Q: The target is a phage protein, with this sequence: MNRDYIYQDMLIENGDVVLDDGRNPVLIQDRAVIAQDIKHAIIESGLAVALVGENSPSGRADLKKQIELLVEQEPRLVPGTVTLEEPRLGHIWIFADTREFGALKLEVVNNG

The starting binder is a nanobody, numbered sequentially along its chain: QVQLQESGGGVVGPGGSLRLACAFSGRTSGIYGMAWFRQTPGEERDFVAAISGSGDRTSYGDFVEGRFTITRDNAKNTVNLQMNFLKPEDTADYYCAALQLISGNDLYLYWGQGTQVTVSS

Predicted structure:
């Protein structure tokens, strides 16, 4: 039996399952599943809204650390590889190495 | 889109308590974690507290020092901020905020109108 993935899940957009033309759920696999789960954890936690709303540099730095610590709890990541970058204000990216599927890059917030 | 409305502000003496509420209505799908902020005129907005969508995880700004508690009642679509041992420096407009997932991976930031807390000497 040929197997092309370890993790499979439904693509979620706007809080809803995405459907193809045949009205079947669109599927995502492996590191895309891991990235989706991480994004949802950050949004669920309230740390995303806290960071986007915080104006002070020290407050933002603290919230970014809290987000990194939250992401480090994901067991499918290599410990210590999580970084958070904000190349433009309101554009938040997470980078990490997965244990099995290479590096991931995830945009959490695009409040632009 | 979501609509947010704060209430429960008022005037209180030092050491007093107030309970703020944030009611959310309208389109509430795509709303998960929520937060409180405060702002004094002429100063930067300060993060006060955040709560997860389930209510099981909370975070607080350093100045809170254990005096405030954020809670959530999903049956009533409200988030509450219990404020104890209030100090004059807690005087501010308090706002609730949410990120709502609207389109694709796009998150939009929404603010309430604010509720004034005044801690008089």
């Amino acid at each position: 039996m040929n197997r092309d993935y370890i993790y499979q899940d439904m693509l979620i957009e706007n809080g809803d399952v995405v459907l193809d033309d045949g009205r079947n759920p669109v599927l995502i696999q492996d590191r895309a599943v891991i990235a989706q789960d991480i994004k949802h954890a950050i949004i669920e936690s309230g740390l995303a809204v806290a960071l986007v709303g915080e104006n002070s540099p020290s407050g933002r730095a603290d919230l970014k650390k809290q987000i990194e610590l939250l992401v480090e709890q994901e067991p499918r990541l290599v410990p210590g590889t999580v970084t958070l970058e904000e190349p433009r204000l309101g554009h938040i990216w997470i980078f990490a190495d997965t244990r099995e599927f290479g590096a991931l890059k995830l945009e959490v917030v695009n409040n632009g | 889109q979501v609509q947010l409305q704060e209430s429960g502000g008022g005037v209180v003496g030092p050491g007093g308590s107030l309970r703020l509420a944030c009611a959310f209505s309208g389109r509430t799908s795509g709303i998960y974690g929520m937060a409180w902020f405060r702002q004094t005129p002429g100063e930067e907005r300060d993060f006060v507290a955040a709560i997860s969508g389930s209510g099981d995880r909370t975070s607080y700004g350093d100045f809170v020092e254990g005096r405030f508690t954020i809670t959530r009642d999903n049956a009533k679509n409200t988030v509450n901020l219990q404020m104890n041992f209030l100090k004059p420096e807690d005087t501010a407009d308090y706002y609730c905020a949410a990120l709502q997932l609207i389109s694709g991976n796009d998150l939009y930031l929404y603010w309430g109108q604010g509720t004034q807390v005044t801690v008089s000497s």

A: Every structure and outcome here is a computed prediction, with no laboratory measurement behind it.

Q: The first replacement is Y108K in the binder's CDR3, where the tyrosine has no steady contact with the target. How should this variant rank against the starting design?

A: Above it in predicted binding, so Y108K is kept and this variant becomes the incumbent. The lysine only grazes target N111, too little contact to explain the gain.

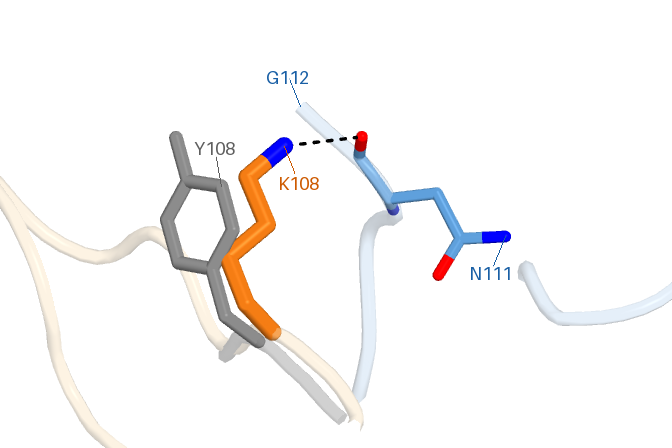
Binder replacement Y108K is shown with target N111 and G112, the old side chain in gray, the new in orange and target residues in blue. Dashes in these pictures mark polar contacts in a single prediction; only those that persist from model to model count as bonds in the text.

Q: Binder I51, in CDR2, brushes target E44, S45 and G46. With I51V, is binding tightened or loosened?

A: Seemingly neither, in the prediction, so I51 stays. Valine brushes the same three residues, which suggests that isoleucine's extra carbon does little for this interface.

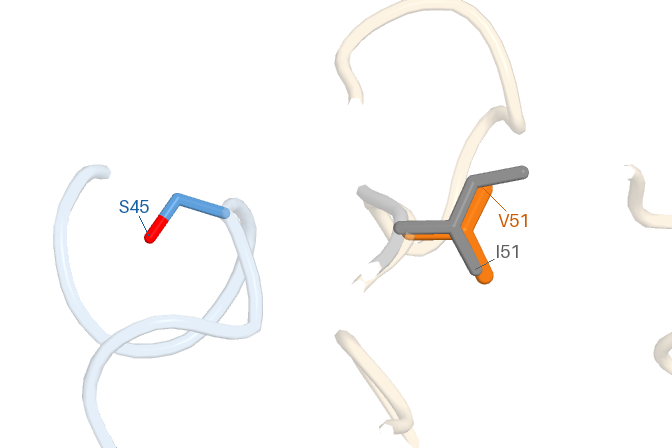
Binder replacement I51V is shown with target S45.

Q: L109W enlarges a CDR3 leucine that rests against target V52. Does this variant bind less well than the incumbent?

A: Yes, it is predicted to bind far less well, and L109 stays. The variant cannot be placed on the target with confidence, so its contacts are unknown. Leucine against valine is a compact hydrophobic pairing, and tryptophan's double ring probably needs more room than is available.

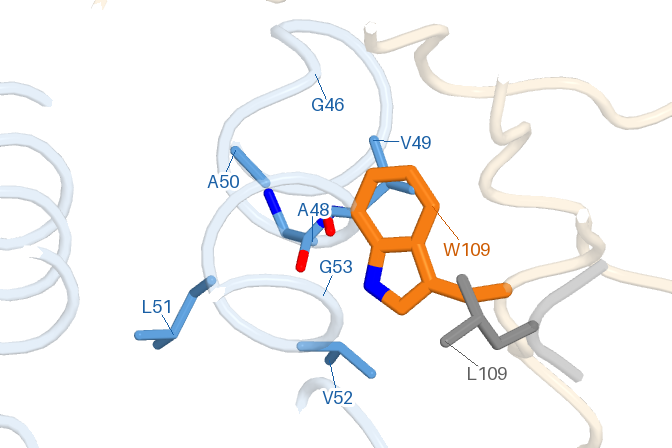
L109W is laid onto the incumbent's pose, with target residues including V49, V52 and G53.

Q: In CDR2, binder S59 makes a hydrogen bond to target Q66. Where does S59Y rank against the incumbent?

A: Above it in predicted binding, and Y59 is carried forward. The tyrosine lies against target S45 and L47, while binder R57 gains a hydrogen bond to target Q73. Covering this partly hydrophobic helical surface with a ring is plausibly worth more than the serine's hydrogen bond.

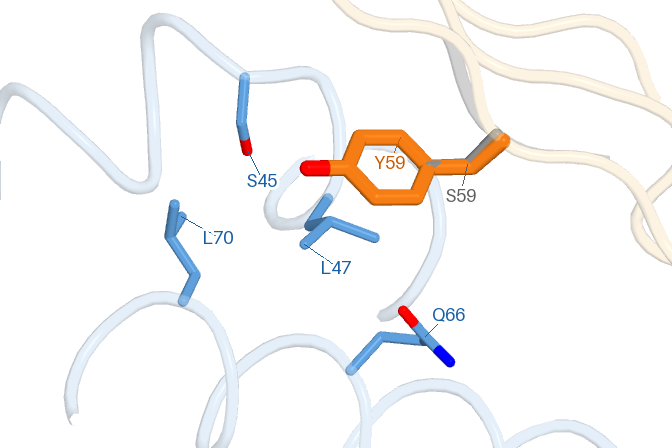
S59Y is shown with target S45, L47, Q66 and L70.

Q: L101R, G104N and L107F come together in CDR3. Binder L101 skims target N14, G15 and I43, binder G104 skims target E13, and binder L107 sits against target I43 and V109. Is binding tightened or loosened?

A: Loosened, by the look of the prediction, so the incumbent stands. R101 just reaches target H40, N104 has no stable partner, and F107 lies against target K39 and I43. Target V109 now meets binder L99 instead. Losing a flexible glycine may reshape the loop, but this variant cannot separate the three effects.

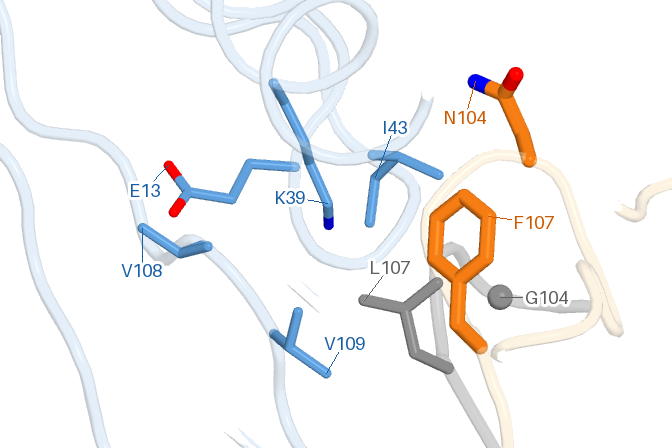
L107F and G104N are shown with target E13, K39, I43, V108 and V109.

Q: Binder Y32, in CDR1, leans on target I43. Does Y32N bind less well than the incumbent?

A: Yes, far less well by prediction, so Y32 is retained. No reliable bound arrangement emerges. A small polar asparagine probably cannot cover the target's hydrophobic isoleucine as the aromatic ring does.

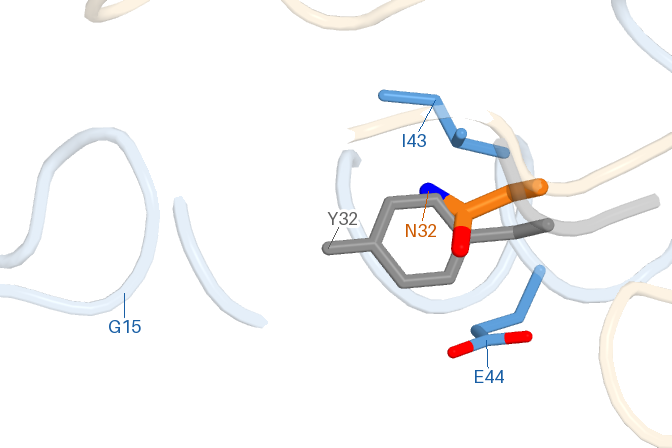
Y32N is shown with target G15, I43 and E44.

Q: L107A trims the CDR3 leucine that contacts target I43 and V109. How should that variant be ranked?

A: Far below the incumbent in predicted binding, and it is dropped. Alanine hardly reaches target I43 and no longer meets V109, while binder A50 loses its contact with target G46. Position 107 seems to need enough hydrophobic bulk to bridge the target's helix at I43 and its strand at V109.

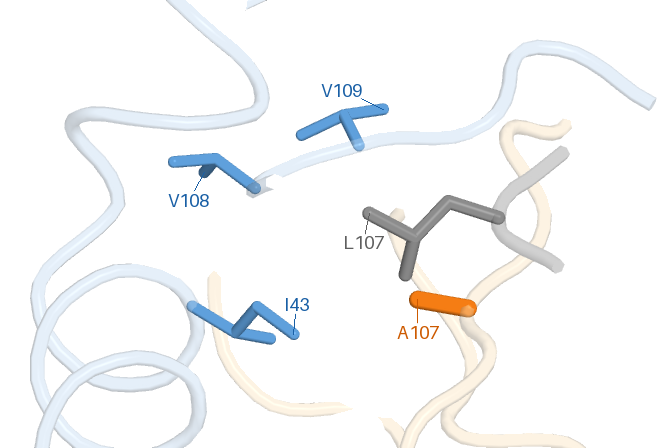
L107A is shown with target I43, V108 and V109.

Q: What about L101R alone, replacing the leucine that lightly touches target N14, G15 and I43? Does binding tighten or loosen?

A: Neither, as modelled, and L101 stays. The arginine finds no lasting contact. Binder Y32 picks up target H40, while binder L107 loses target V109. The leucine's light contacts appear dispensable, and L101R by itself does not account for the earlier triple replacement's decline.

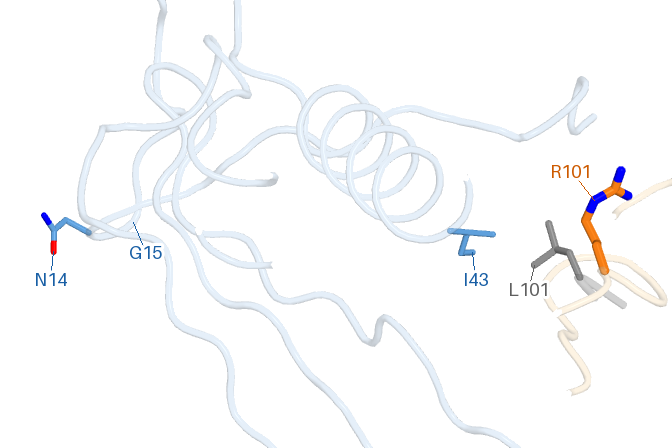
L101R is shown with target N14, G15 and I43.

Q: Binder M34, in CDR1, has only glancing contact with target G46 and V49. Does M34R bind less well?

A: Yes, predicted binding is far weaker, and M34 stays. There is no trustworthy pose to inspect, and the old contacts do not explain so large a loss. This methionine usually points into a nanobody's core, so a charged arginine may disturb the support for CDR1.

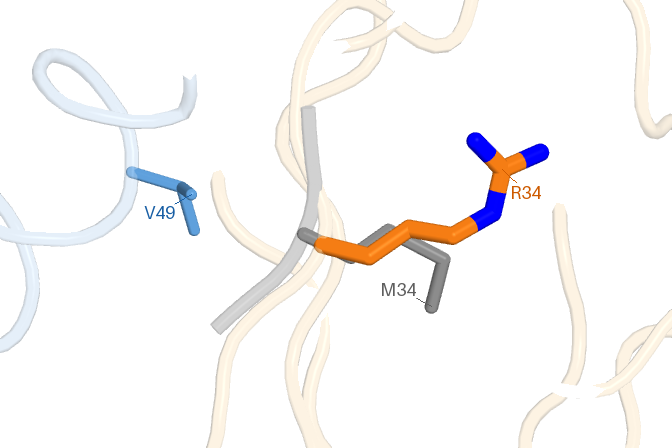
M34R is laid onto the incumbent's pose, with target V49.

Q: Another variant combines Y59S, I102R and L107F. Binder Y59 covers target S45 and L47; in CDR3, I102 grazes target N14 and L107 contacts target I43 and V109. Where does it rank?

A: Below the incumbent in predicted binding, so the set is discarded. S59 only brushes target L47 and Q66, and R102 has no steady partner. F107 keeps the leucine's contacts and adds a hydrogen bond between its backbone and that of target N110, while several framework contacts rearrange. Undoing the favorable S59Y is a likely cost, though it is not isolated here.

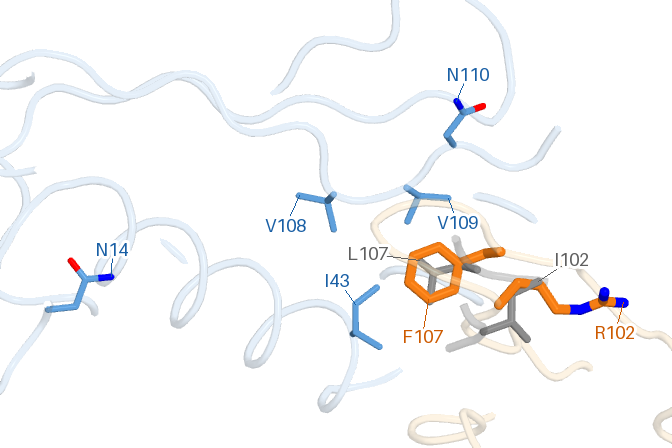
L107F and I102R are shown with target N14, I43, V108, V109 and N110.

Q: Binder A97, at the base of CDR3, just reaches target V49. With A97W, is binding tightened or loosened?

A: Greatly loosened, according to the prediction, so A97 remains. The variant has no dependable placement on the target. Tryptophan probably crowds the target helix or the binder's own neighboring residues; light contact need not mean spare room.

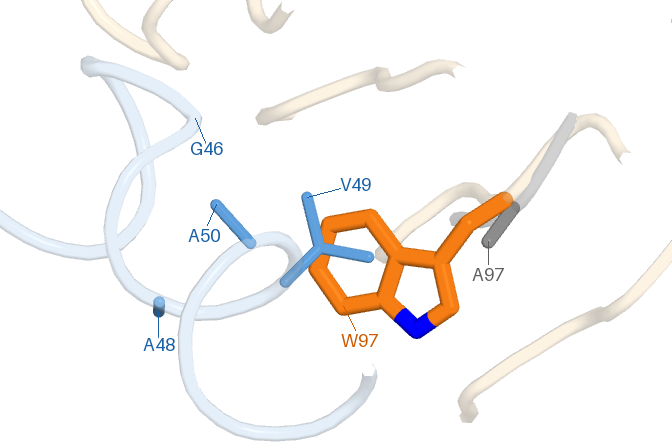
A97W is laid onto the incumbent's pose, with target G46, A48, V49 and A50.

Q: Now take G53S, L101R and L107F. Binder G53, in CDR2, hydrogen-bonds through its backbone to target E44. Binder L101 skims target N14, G15 and I43, and binder L107 spans target I43 and V109. Does this variant bind less well?

A: No, it is expected to bind about as well, and the incumbent is unchanged. S53 keeps the backbone pairing with target E44 and bonds to it through the side chain too, while binder S54 loses its bond there. F107 keeps the leucine's contacts, and both it and binder N105 pair with the backbone of target N110. R101 rests on target N14 but brings a positive charge near target K39, which may offset the added bonds.

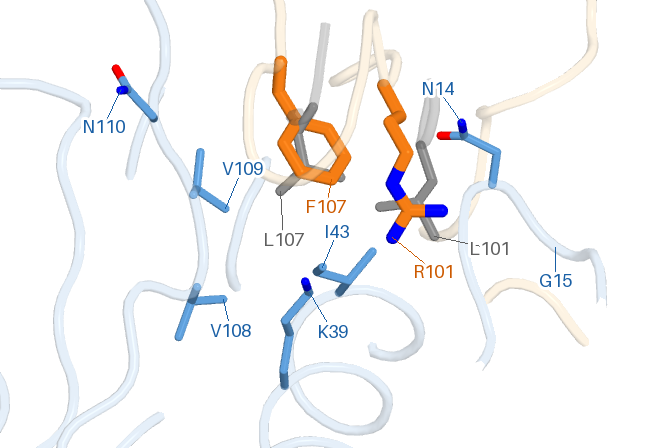
L107F and L101R are shown with target residues including N14, K39, I43, V109 and N110.

Q: Suppose G53S and L107F come with R57I instead. Binder G53 bonds to target E44, binder L107 meets target I43 and V109, and R57 in CDR2 hydrogen-bonds to target Q73. How does this variant rank?

A: Above the incumbent in predicted binding, and all three are carried forward. S53 again bonds to target E44, and I57 has no stable target contact. F107 covers target I43 and V109 and makes backbone hydrogen bonds with target N110 and G112. Binder L99 gains target V52 and V109, though binder F47 and S54 each lose a contact.

Closer pairing of CDR3 with the target's terminal strand may explain the gain. No single replacement can take the credit, since none of the three appears alone.

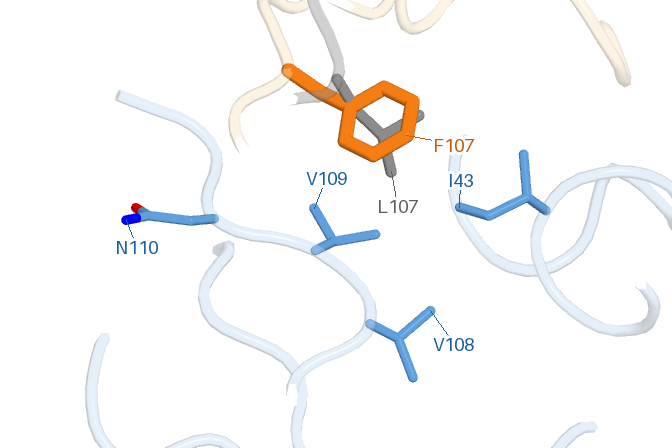
L107F is shown with target I43, V108, V109 and N110.

Q: In this incumbent, CDR3's N105 hydrogen-bonds to target K39 and the backbone of target E107, rests against that glutamate, and pairs backbones with target N110. Does N105R tighten or loosen binding?

A: It loosens it, as modelled, so N105 is kept. Arginine makes only faint contact with those three residues. The short, neutral amide seems to fit this polar network, whereas arginine is longer and may be repelled by target K39.

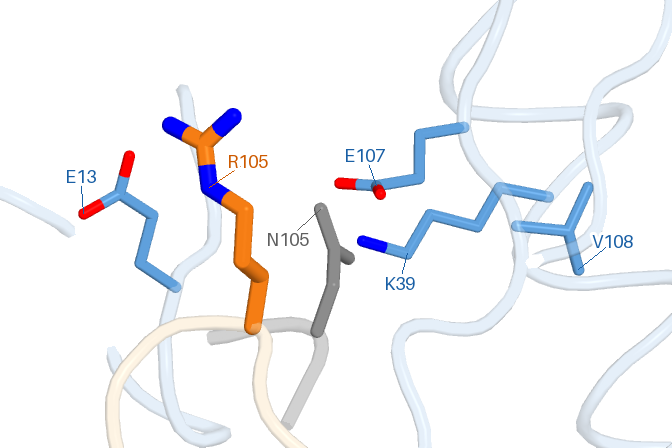
N105R is shown with target E13, K39, E107 and V108.

Q: Consider G33E, I51L and Y59R. Binder G33, in CDR1, shares a backbone hydrogen bond with target I43. In CDR2, I51 grazes target S45 and G46, and Y59 covers target S45 and L47. Does this variant bind less well?

A: Yes, far less well in the prediction, and none is kept. E33 presses on target I43 and V49 and bonds to the backbone of target G46. L51 has no steady contact, while R59 bonds to the backbone of target S45 and lies against target L47. The binder shifts, its framework F37 moving from target A50 and E54 to V49 and V52. A side chain at position 33 may force that movement, but losing the tyrosine could also matter.

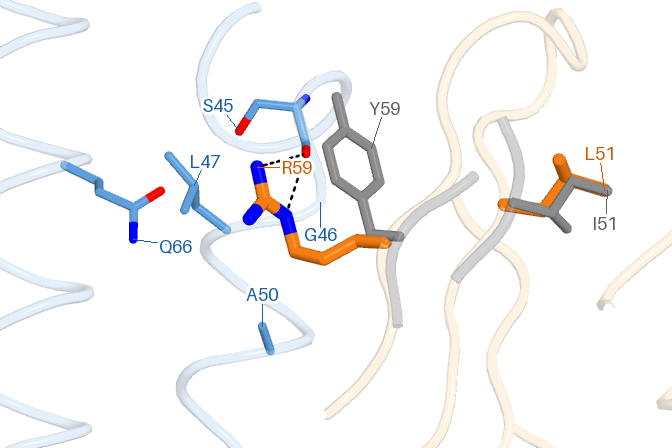
Y59R and I51L are shown with target S45, G46, L47, A50 and Q66, with the incumbent laid onto the variant's pose.

Q: G33T changes only that glycine, the backbone partner of target I43. Where does it rank against the incumbent?

A: Below it in predicted binding, so G33 stays. Threonine contacts target I43 and V49 and hydrogen-bonds to target E44 and the I43 backbone. Yet the pose shifts again, binder F37 moves in the same way, and binder Y32 loses target I43. Making room for a side chain here apparently costs more than its new bonds repay.

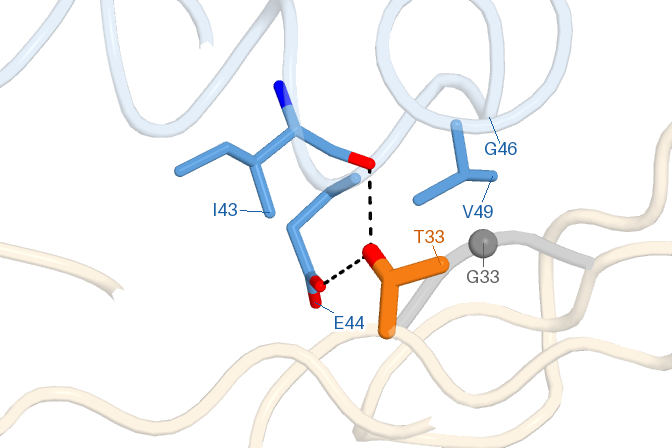
G33T is shown with target I43, E44, G46 and V49.

Q: G33S, S52T and L109K alter all three CDRs. Binder G33 bonds to target I43, binder S52 rests on target S45 and pairs with its backbone, and binder L109 contacts target V52 while its backbone bonds to target N111. Is binding tightened or loosened?

A: Greatly loosened, by the look of the prediction, and the incumbent stands. The pose is too uncertain to give contacts. Crowding at position 33 and a charge beside hydrophobic target V52 are both plausible causes, but neither can be separated from the other or from S52T.

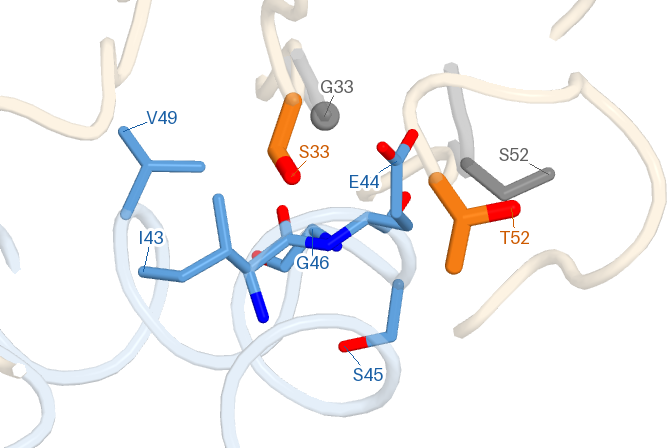
G33S and S52T are laid onto the incumbent's pose, with target I43, E44, S45, G46 and V49.

Q: Which design is best overall?

A: The one carrying G53S, R57I, S59Y, L107F and Y108K. It is predicted to bind far better than the start, with a confidently modelled interface. Its sequence is: QVQLQESGGGVVGPGGSLRLACAFSGRTSGIYGMAWFRQTPGEERDFVAAISSSGDITYYGDFVEGRFTITRDNAKNTVNLQMNFLKPEDTADYYCAALQLISGNDFKLYWGQGTQVTVSS

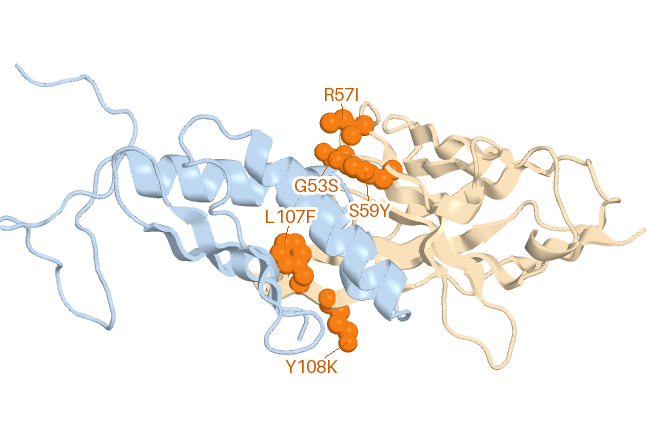
The whole final complex is shown with the target in pale blue, the binder in pale orange and the side chains that differ from the start as orange spheres.

Q: What does this target want from a binder?

A: The predictions favor hydrophobic cover for its helical surface. That means binder Y32 on target I43, a leucine or phenylalanine at 107 bridging target I43 and V109, tyrosine at 59 over target S45 and L47, and leucine at 109 against target V52. Binder L99 and framework F37, F47 and W111 extend that cover, though no variant tests them.

Around it, they favor compact polar residues and backbone pairing: binder S52 and S53 along target S45 and E44, and binder N105 beside target K39, E107 and N110. Lysine is preferred to tyrosine at binder 108, for reasons the contacts leave unclear.

They also favor keeping binder G33 and M34, and avoiding tryptophan at 97 or 109, small side chains at 32 or 107, and arginine at 105. Extra local contacts appear to be a poor trade when they push the binder out of its pose.